# Mutating a minibinder against an Enterococcus faecalis transcriptional regulator

A helical tryptophan was the landmark of this site on an Enterococcus faecalis transcriptional regulator. The 82-residue minibinder laid its fourth helix across that ring and the surrounding hydrophobic side chains. All structures and binding effects here were computed, and only experiments could confirm them.

Target sequence, possibly a single domain: MSVLILPTIRTNNFIDKEHLRKIKHLWEINTLKIETQFSKGGSIVCIYHSYQKDFKSDYSMTICEEELLDKYFDKSNYWWKTYEVEQENQLGLVETWLKIWMEEEQKIIRRVYDFDYAVYHSNGQIEIRIATVK

Starting binder: MKIKELIKKLEKYVDENDSEQAMELVSEVYDRAIEDDDPEAFKMLDKILERLFKNNPELYFLIQQVIYASYVQRRLKKFRKQ

In silico complex, binder last:
């Protein structure tokens, strides 16, 4: 696997006062990359990785073109569950993450916490891909 | 409705711990604050978020995710032909 050389932020969902600022910065510095990718009809991934433990702990975020995901991250060790985000619902992304966390709490899924990613398609569709134990 | 009135309405929902109403309103508030490019609106929002961070970290997290999702969706619209 290649060494990750892409811009990356480190944050925490609950205790990082700079959480939103860091995320906005990450998207801002990737603006040209995102524009270029969408103009080709391609997709962008937002990768959640380097978890300290789980979603309550510190983790990192990286954005790249979908086709670069496999250069830096190995999907083959896990099973994957895909969650579709309701686009017409302004709360769709948040509700999808809440569903994922509820399913984990209820032991419906068993998350690995190596990496997970959201796929942002040029047509507006969004999917969340969660790594689960085989 | 004016941006400051929207922010006061958001603050009321936050103070009442009405997470559904706060989540539904906050994306509109941030969209309007960005469009107006009003630094006082952002200062008012920062104070609300700072209080939330201290007093209600679970709601703080939910609101941050809504703001993030709204920000991303707006950027995606600019990249698509509409």
């Amino acid at each position: 696997m290649s060494v990750l050389i892409l811009p990356t932020i480190r944050t925490n969902n609950f205790i990082d006062k700079e959480h939103l600022r860091k995320i906005k910065h990450l998207w801002e510095i990737n603006t040209l990359k995102i524009e270029t990718q969408f103009s080709k009809g391609g997709s962008i991934v937002c990768i959640y990785h380097s978890y300290q433990k789980d979603f309550k702990s510190d983790y990192s975020m990286t954005i790249c073109e979908e086709e670069l995901l496999d250069k830096y991250f190995d999907k083959s060790n896990y099973w994957w569950k895909t969650y579709e985000v309701e686009q017409e619902n302004q709360l769709g992304l948040v509700e999808t993450w809440l569903k994922i966390w509820m399913e984990e709490e209820q032991k419906i899924i068993r998350r690995v916490y190596d990496f997970d990613y959201a796929v942002y398609h040029s047509n507006g569709q969004i999917e969340i891909r969660i790594a689960t134990v085989k | 409705m004016k941006i400051k009135e929207l922010i006061k309405k958001l603050e009321k929902y936050v103070d009442e711990n009405d997470s559904e109403q706060a989540m539904e309103l906050v994306s509109e508030v941030y969209d309007r604050a960005i469009e107006d490019d009003d630094p006082e609106a952002f200062k008012m929002l920062d104070k609300i978020l700072e209080r939330l961070f201290k007093n209600n970290p679970e709601l703080y997290f939910l609101i941050q995710q809504v703001i993030y999702a709204s920000y991303v969706q707006r950027r995606l619209k600019k990249f698509r032909k509409q």

That tryptophan was target W27. Mutations always refer to the binder, and each mutant was compared with the template, the best design up to that point.

## 1. E50Q

E50Q left predicted affinity essentially unchanged. Neither glutamate nor glutamine held a steady target contact from this helix 3 position, so removing the charge apparently cost nothing. The starting design remained the template.

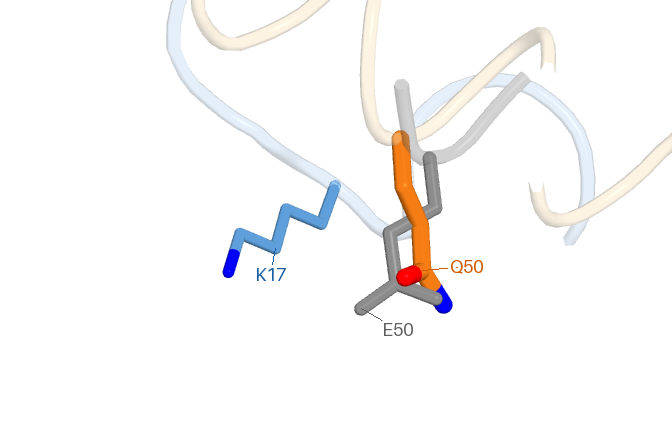
E50Q near target K17, with the old side chain gray, the new one orange and target residues blue. Dashes in these pictures mark polar contacts in a single prediction; the text counts only contacts that most of the models share.

## 2. F53Y

With F53Y, predicted affinity stayed level. Both rings, on helix 3, rested against target I15 and K17, and the new hydroxyl allowed a hydrogen bond to the I15 backbone. Binder Q64 lost touch with target L20, perhaps offsetting that gain. The mutation was not kept.

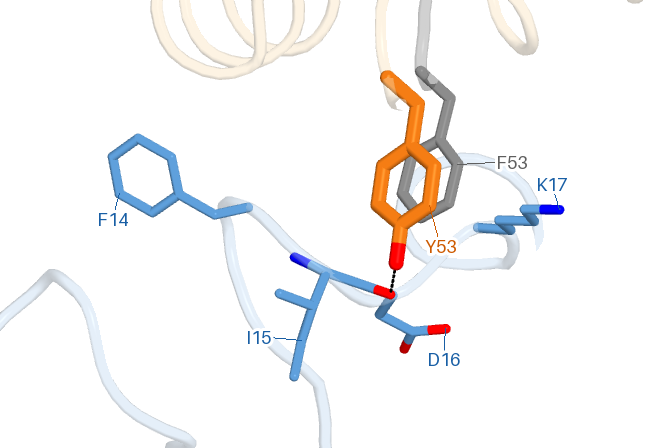
F53Y beside target I15 and K17.

## 3. M23S and Q65M

M23S with Q65M made no appreciable difference to predicted affinity. On helix 2, methionine had only grazed target L91 and V94, and serine grazed just L91. On helix 4, Q65M traded a hydrogen bond to target H19 for packing against V94 and W101, while binder L62 lost target L98. The template stood.

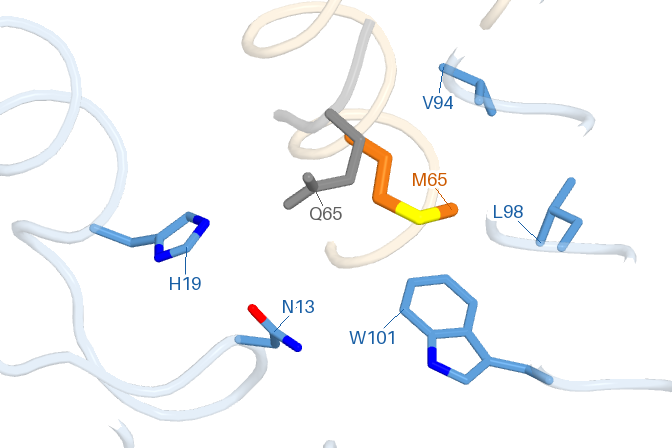
Q65M with target H19, V94, L98 and W101.

## 4. E24L, L62H and Y71L

Predicted affinity was far lower for E24L, L62H and Y71L together. No reliable binding pose emerged, leaving no new contacts to interpret. In the template, binder E24 had brushed target L91, L62 had met target L98, and Y71 had covered target K24 and W27. A polar histidine may have suited the leucine contact poorly, but no mutation was isolated, and all were discarded.

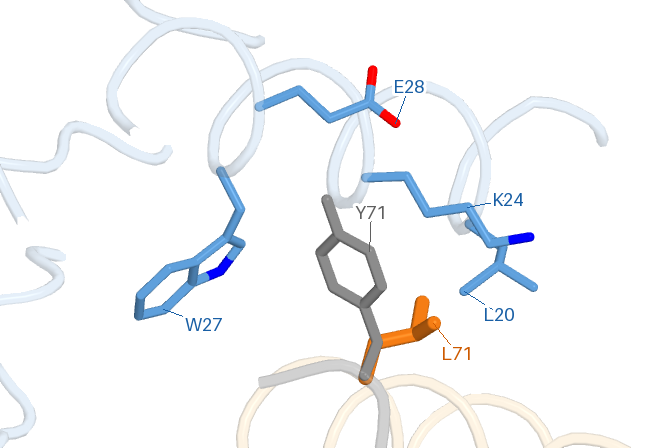
Y71L near target K24 and W27.

## 5. Y60D, R75Q and R80H

Combining Y60D, R75Q and R80H, all on helix 4, gave much lower predicted affinity and an uncertain placement of the binder. Y60 had only skimmed target D16 and K17. R75 had lain against target E28 and hydrogen-bonded to T31, while R80 had reached the target's S122–G124 loop. Shorter replacements may have fallen short of these partners, though the cause stayed unresolved. None was retained.

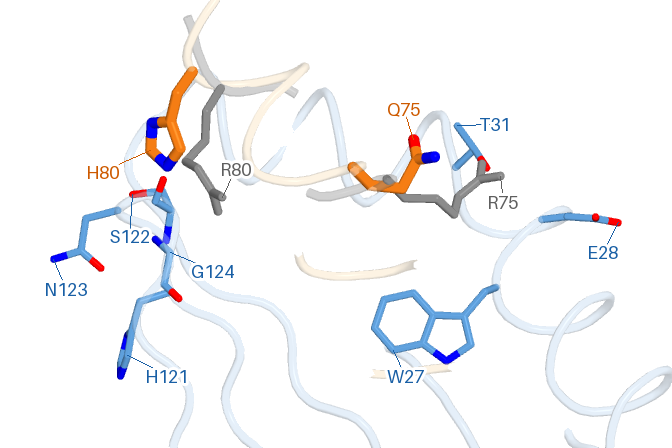
R75Q and R80H with target E28, T31 and the S122–G124 loop.

## 6. Y68M

Y68M had little effect on predicted affinity and was set aside. The helix 4 tyrosine had touched target I23 and W27, whereas methionine kept only I23. Elsewhere, binder R80 gained a hydrogen bond to the target N123 backbone. An aromatic ring seemed dispensable at position 68.

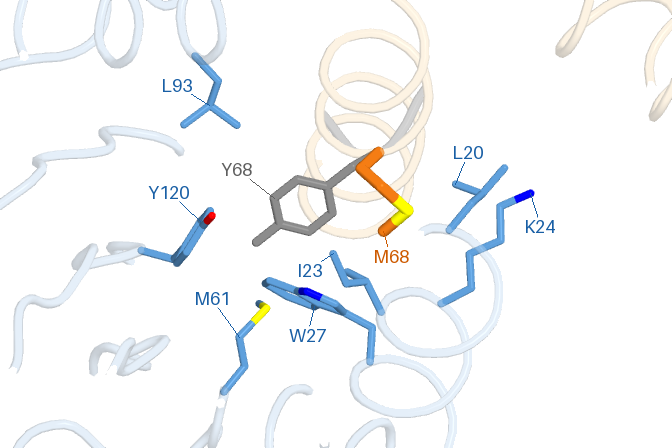
Y68M beside target I23 and W27.

## 7. F79I

F79I gave higher predicted affinity and became the template. Near the end of helix 4, phenylalanine had spread over target T31, I34, E35 and F38, while isoleucine touched only I34 and E35. Neighbouring R80 now lay against target F38 and hydrogen-bonded to the backbone of H121 and S122, although binder Y71 lost target W27. The smaller side chain plausibly made room for the arginine to settle.

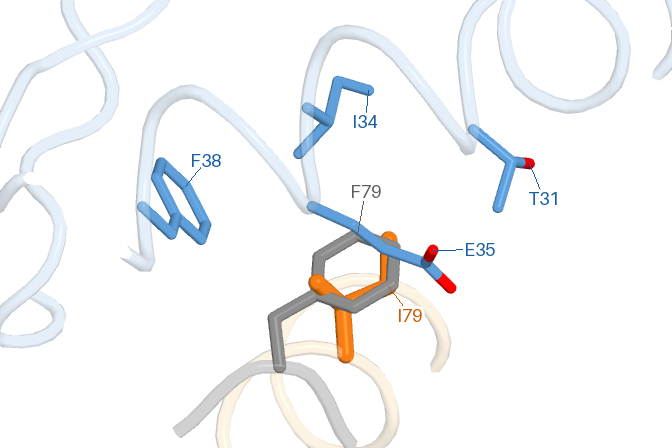
F79I with target T31, I34, E35 and F38.

## 8. E28K and Y68E

Predicted affinity was higher with E28K and Y68E, and both were carried forward. Binder position 28, on helix 2, had no steady target contact before or after. At 68, glutamate kept the contact with target I23 and exchanged the tyrosine's hydrogen bond to Y48 in this template for one to H19, a natural partner for a carboxylate.

Binder Q64 also gained target H19 and a hydrogen bond to the N13 backbone, and R75 reached target W27. Position 68 offered the more visible explanation, but a longer-range charge effect of E28K could not be excluded.

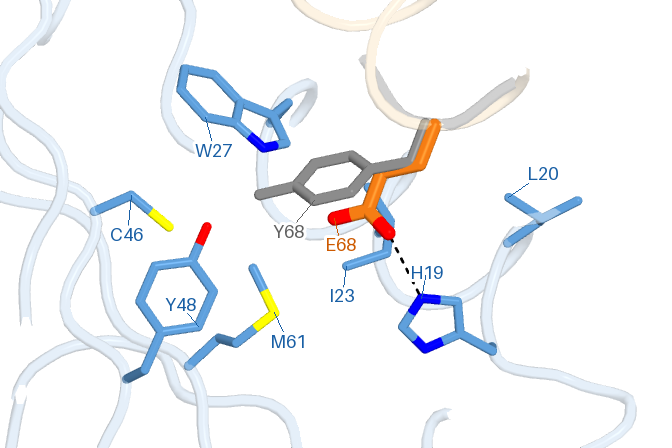
Y68E with target H19, I23 and Y48.

## 9. F61V, Q65M and V72I

The helix 4 mutant carrying F61V, Q65M and V72I had higher predicted affinity and took over as template. Valine kept target F14 and W101 but gave up the phenylalanine's contacts with N13 and F55. Methionine added target L98 to V94 and W101, which Q65 had by then been touching. Isoleucine, like valine before it, met target W27 and Y120, and binder Y71 gained a hydrogen bond to the target K24 backbone.

A flexible, nonpolar methionine suited this hydrophobic patch chemically. Yet Q65M had brought no gain alongside M23S, so credit belonged to the combination.

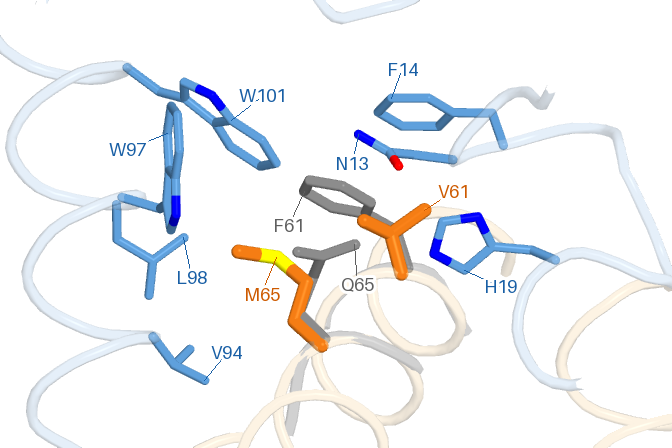
F61V and Q65M with target F14, V94, L98 and W101.

## 10. S70E and Y71F

S70E with Y71F produced no clear shift in predicted affinity, and neither was kept. Binder position 70 stayed clear of the target. Phenylalanine at 71 lost the hydrogen bond to the target K24 backbone but retained K24 packing and added W27, apparently an even exchange.

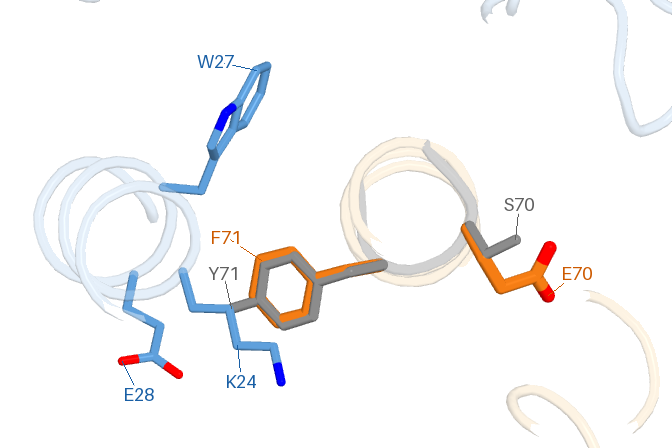
S70E and Y71F near target K24 and W27.

## 11. E50D, F53Y and Q64N

Predicted affinity held steady with E50D, F53Y and Q64N. The previously unengaged position 50 formed a salt bridge with target K17, and Y53 again hydrogen-bonded to the I15 backbone. However, the shorter N64 kept only target L20, losing H19 and the N13 bond, and binder L76 lost target I34. Gains and losses may have cancelled, and the template stayed.

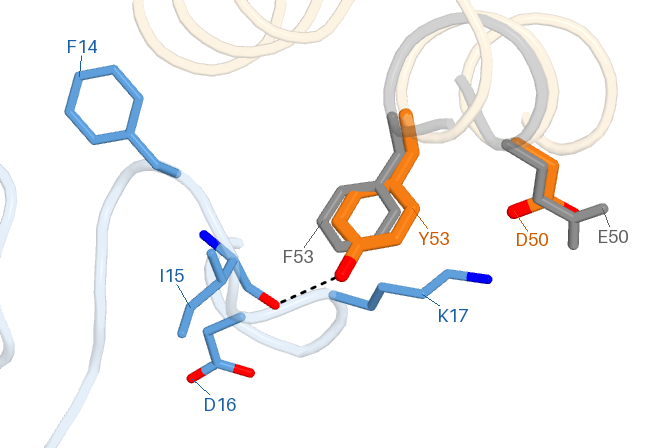
E50D and F53Y beside target I15 and K17.

## 12. Q64H, A69I and R75G

Q64H, A69I and R75G together sent predicted affinity far lower and were rejected. H64 retained only target L20. I69 added target V94 to the alanine's L93 contact, while G75 abandoned target W27, E28 and T31. Binder V61, Y71 and L76 also lost interactions. Glycine removes a side chain and tends to weaken helices, making it a plausible cause, though crowding by isoleucine was possible too.

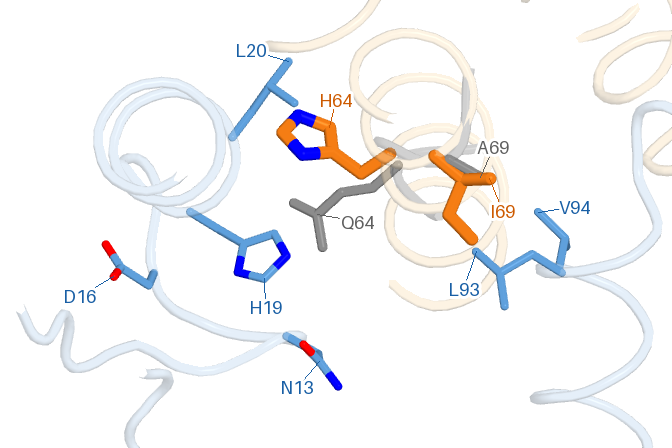
Q64H and A69I with target N13, H19, L20, L93 and V94.

## 13. Q82I

Predicted affinity was about the same for Q82I, which was not adopted. Both side chains merely brushed target E35 from the binder's terminal loop, giving a hydrophobic residue little to bury. Binder L76 lost target I34 without evident consequence.

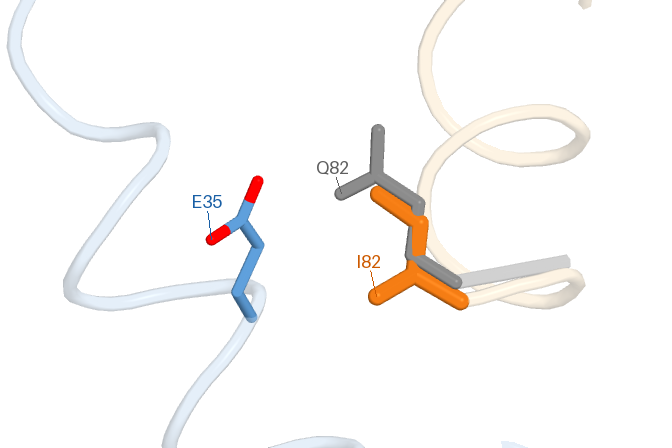
Q82I near target E35.

## 14. M65I, R75Y and I79H

With M65I, R75Y and I79H, predicted affinity was much lower, so the template was retained. I65 exchanged target L98 for L93 and W97. Y75 lost target E28 but kept the T31 hydrogen bond, added one to the W27 backbone and reached I34. H79 gave up target I34 and hydrogen-bonded to E35.

Elsewhere, binder S27 and L62 gained packing, but Q64 lost target L20, and E68 and Y71 lost their hydrogen bonds. The contacts did not readily explain so large a drop, although removing a positive charge beside target E28 may have contributed.

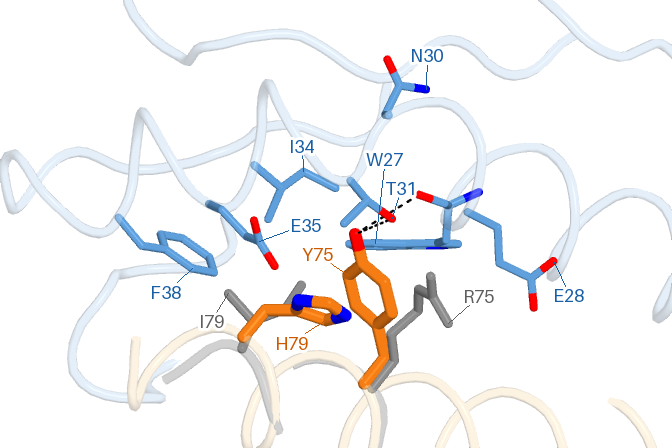
R75Y and I79H with target W27, E28, T31, I34 and E35.

## 15. F53Y and Q64N

F53Y and Q64N left predicted affinity where it was, and were dropped. As in mutant 11, tyrosine bonded to the target I15 backbone while asparagine lost N13 and H19. The similar result without E50D suggested that its salt bridge had added little.

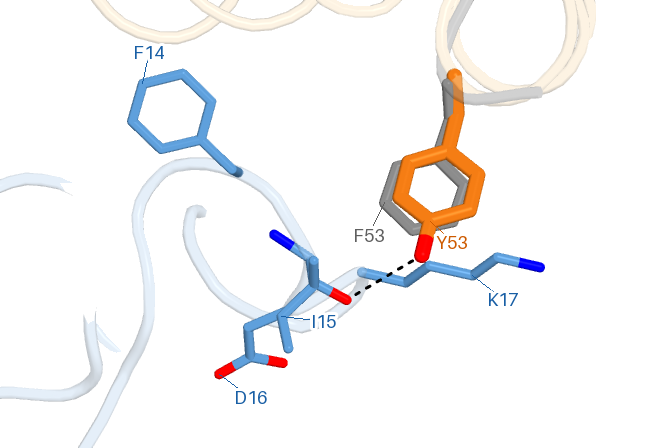
F53Y against target I15 and K17.

## 16. Y60W

Y60W did not noticeably move predicted affinity. Tyrosine had skimmed target N13 and D16, whereas the larger indole lay against F14 and K17. This apparently came at a price: binder V61 lost target W101, Q64 its N13 bond, and R75 target W27. The template was unchanged.

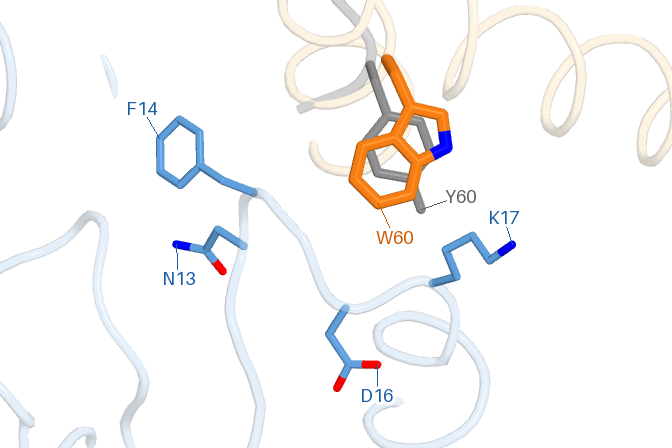
Y60W with target N13, F14, D16 and K17.

## 17. S27A and Y60W

Pairing S27A with Y60W also gave comparable predicted affinity, and neither was kept. Alanine removed the helix 2 hydrogen bond to target Q90. W60 again met target F14 and K17, while binder V61 lost target W101 and Q64 lost N13 and H19. Comparison with Y60W alone suggested that the serine's bond mattered little.

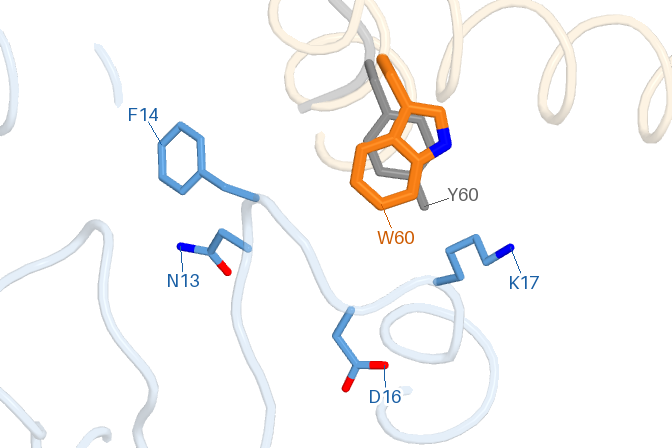
Y60W, in the mutant also carrying S27A, beside target F14 and K17.

## The final design and what the site favored

Mutant 9 was the best overall, carrying E28K, F61V, Q65M, Y68E, V72I and F79I. Its predicted affinity was far higher than that of the start, and its interface was modelled with confidence.

Final binder: MKIKELIKKLEKYVDENDSEQAMELVSKVYDRAIEDDDPEAFKMLDKILERLFKNNPELYVLIQMVIEASYIQRRLKKIRKQ

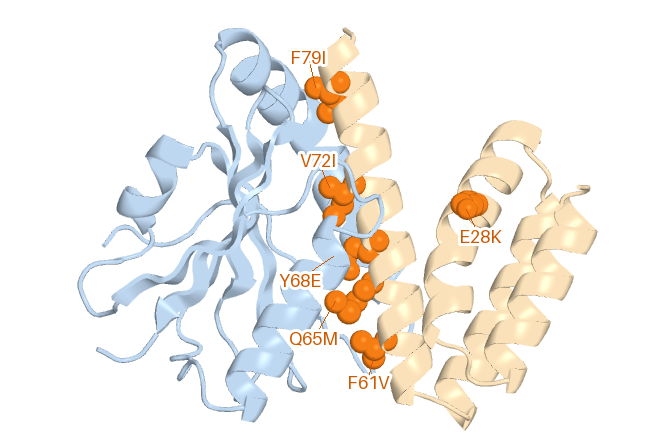
The final complex, with the target pale blue, the binder pale orange and the side chains changed from the start as orange spheres.

The predictions favored an interface carried by helix 4, with aliphatic side chains on the target's hydrophobic patches. Binder V61, L62, M65, V66 and A69 covered the surface formed by target F14, L91, L93, V94, L98 and W101, while I72 and L76 met target W27 and Y120. Isoleucine was preferred to phenylalanine at 79, the only gain traced to a single mutation.

Around that core, the favored design placed glutamate at 68 beside target H19, an aromatic ring at 71 against target K24, and arginines at 75 and 80, reaching target E28 and T31 and the H121–S122 backbone respectively. The predictions argued against replacing R75, or combining changes at L62 and Y71, although those losses all came from mutants with several changes. Extra polar contacts from 50 and 53, or more bulk at 60 and 82, brought no predicted benefit.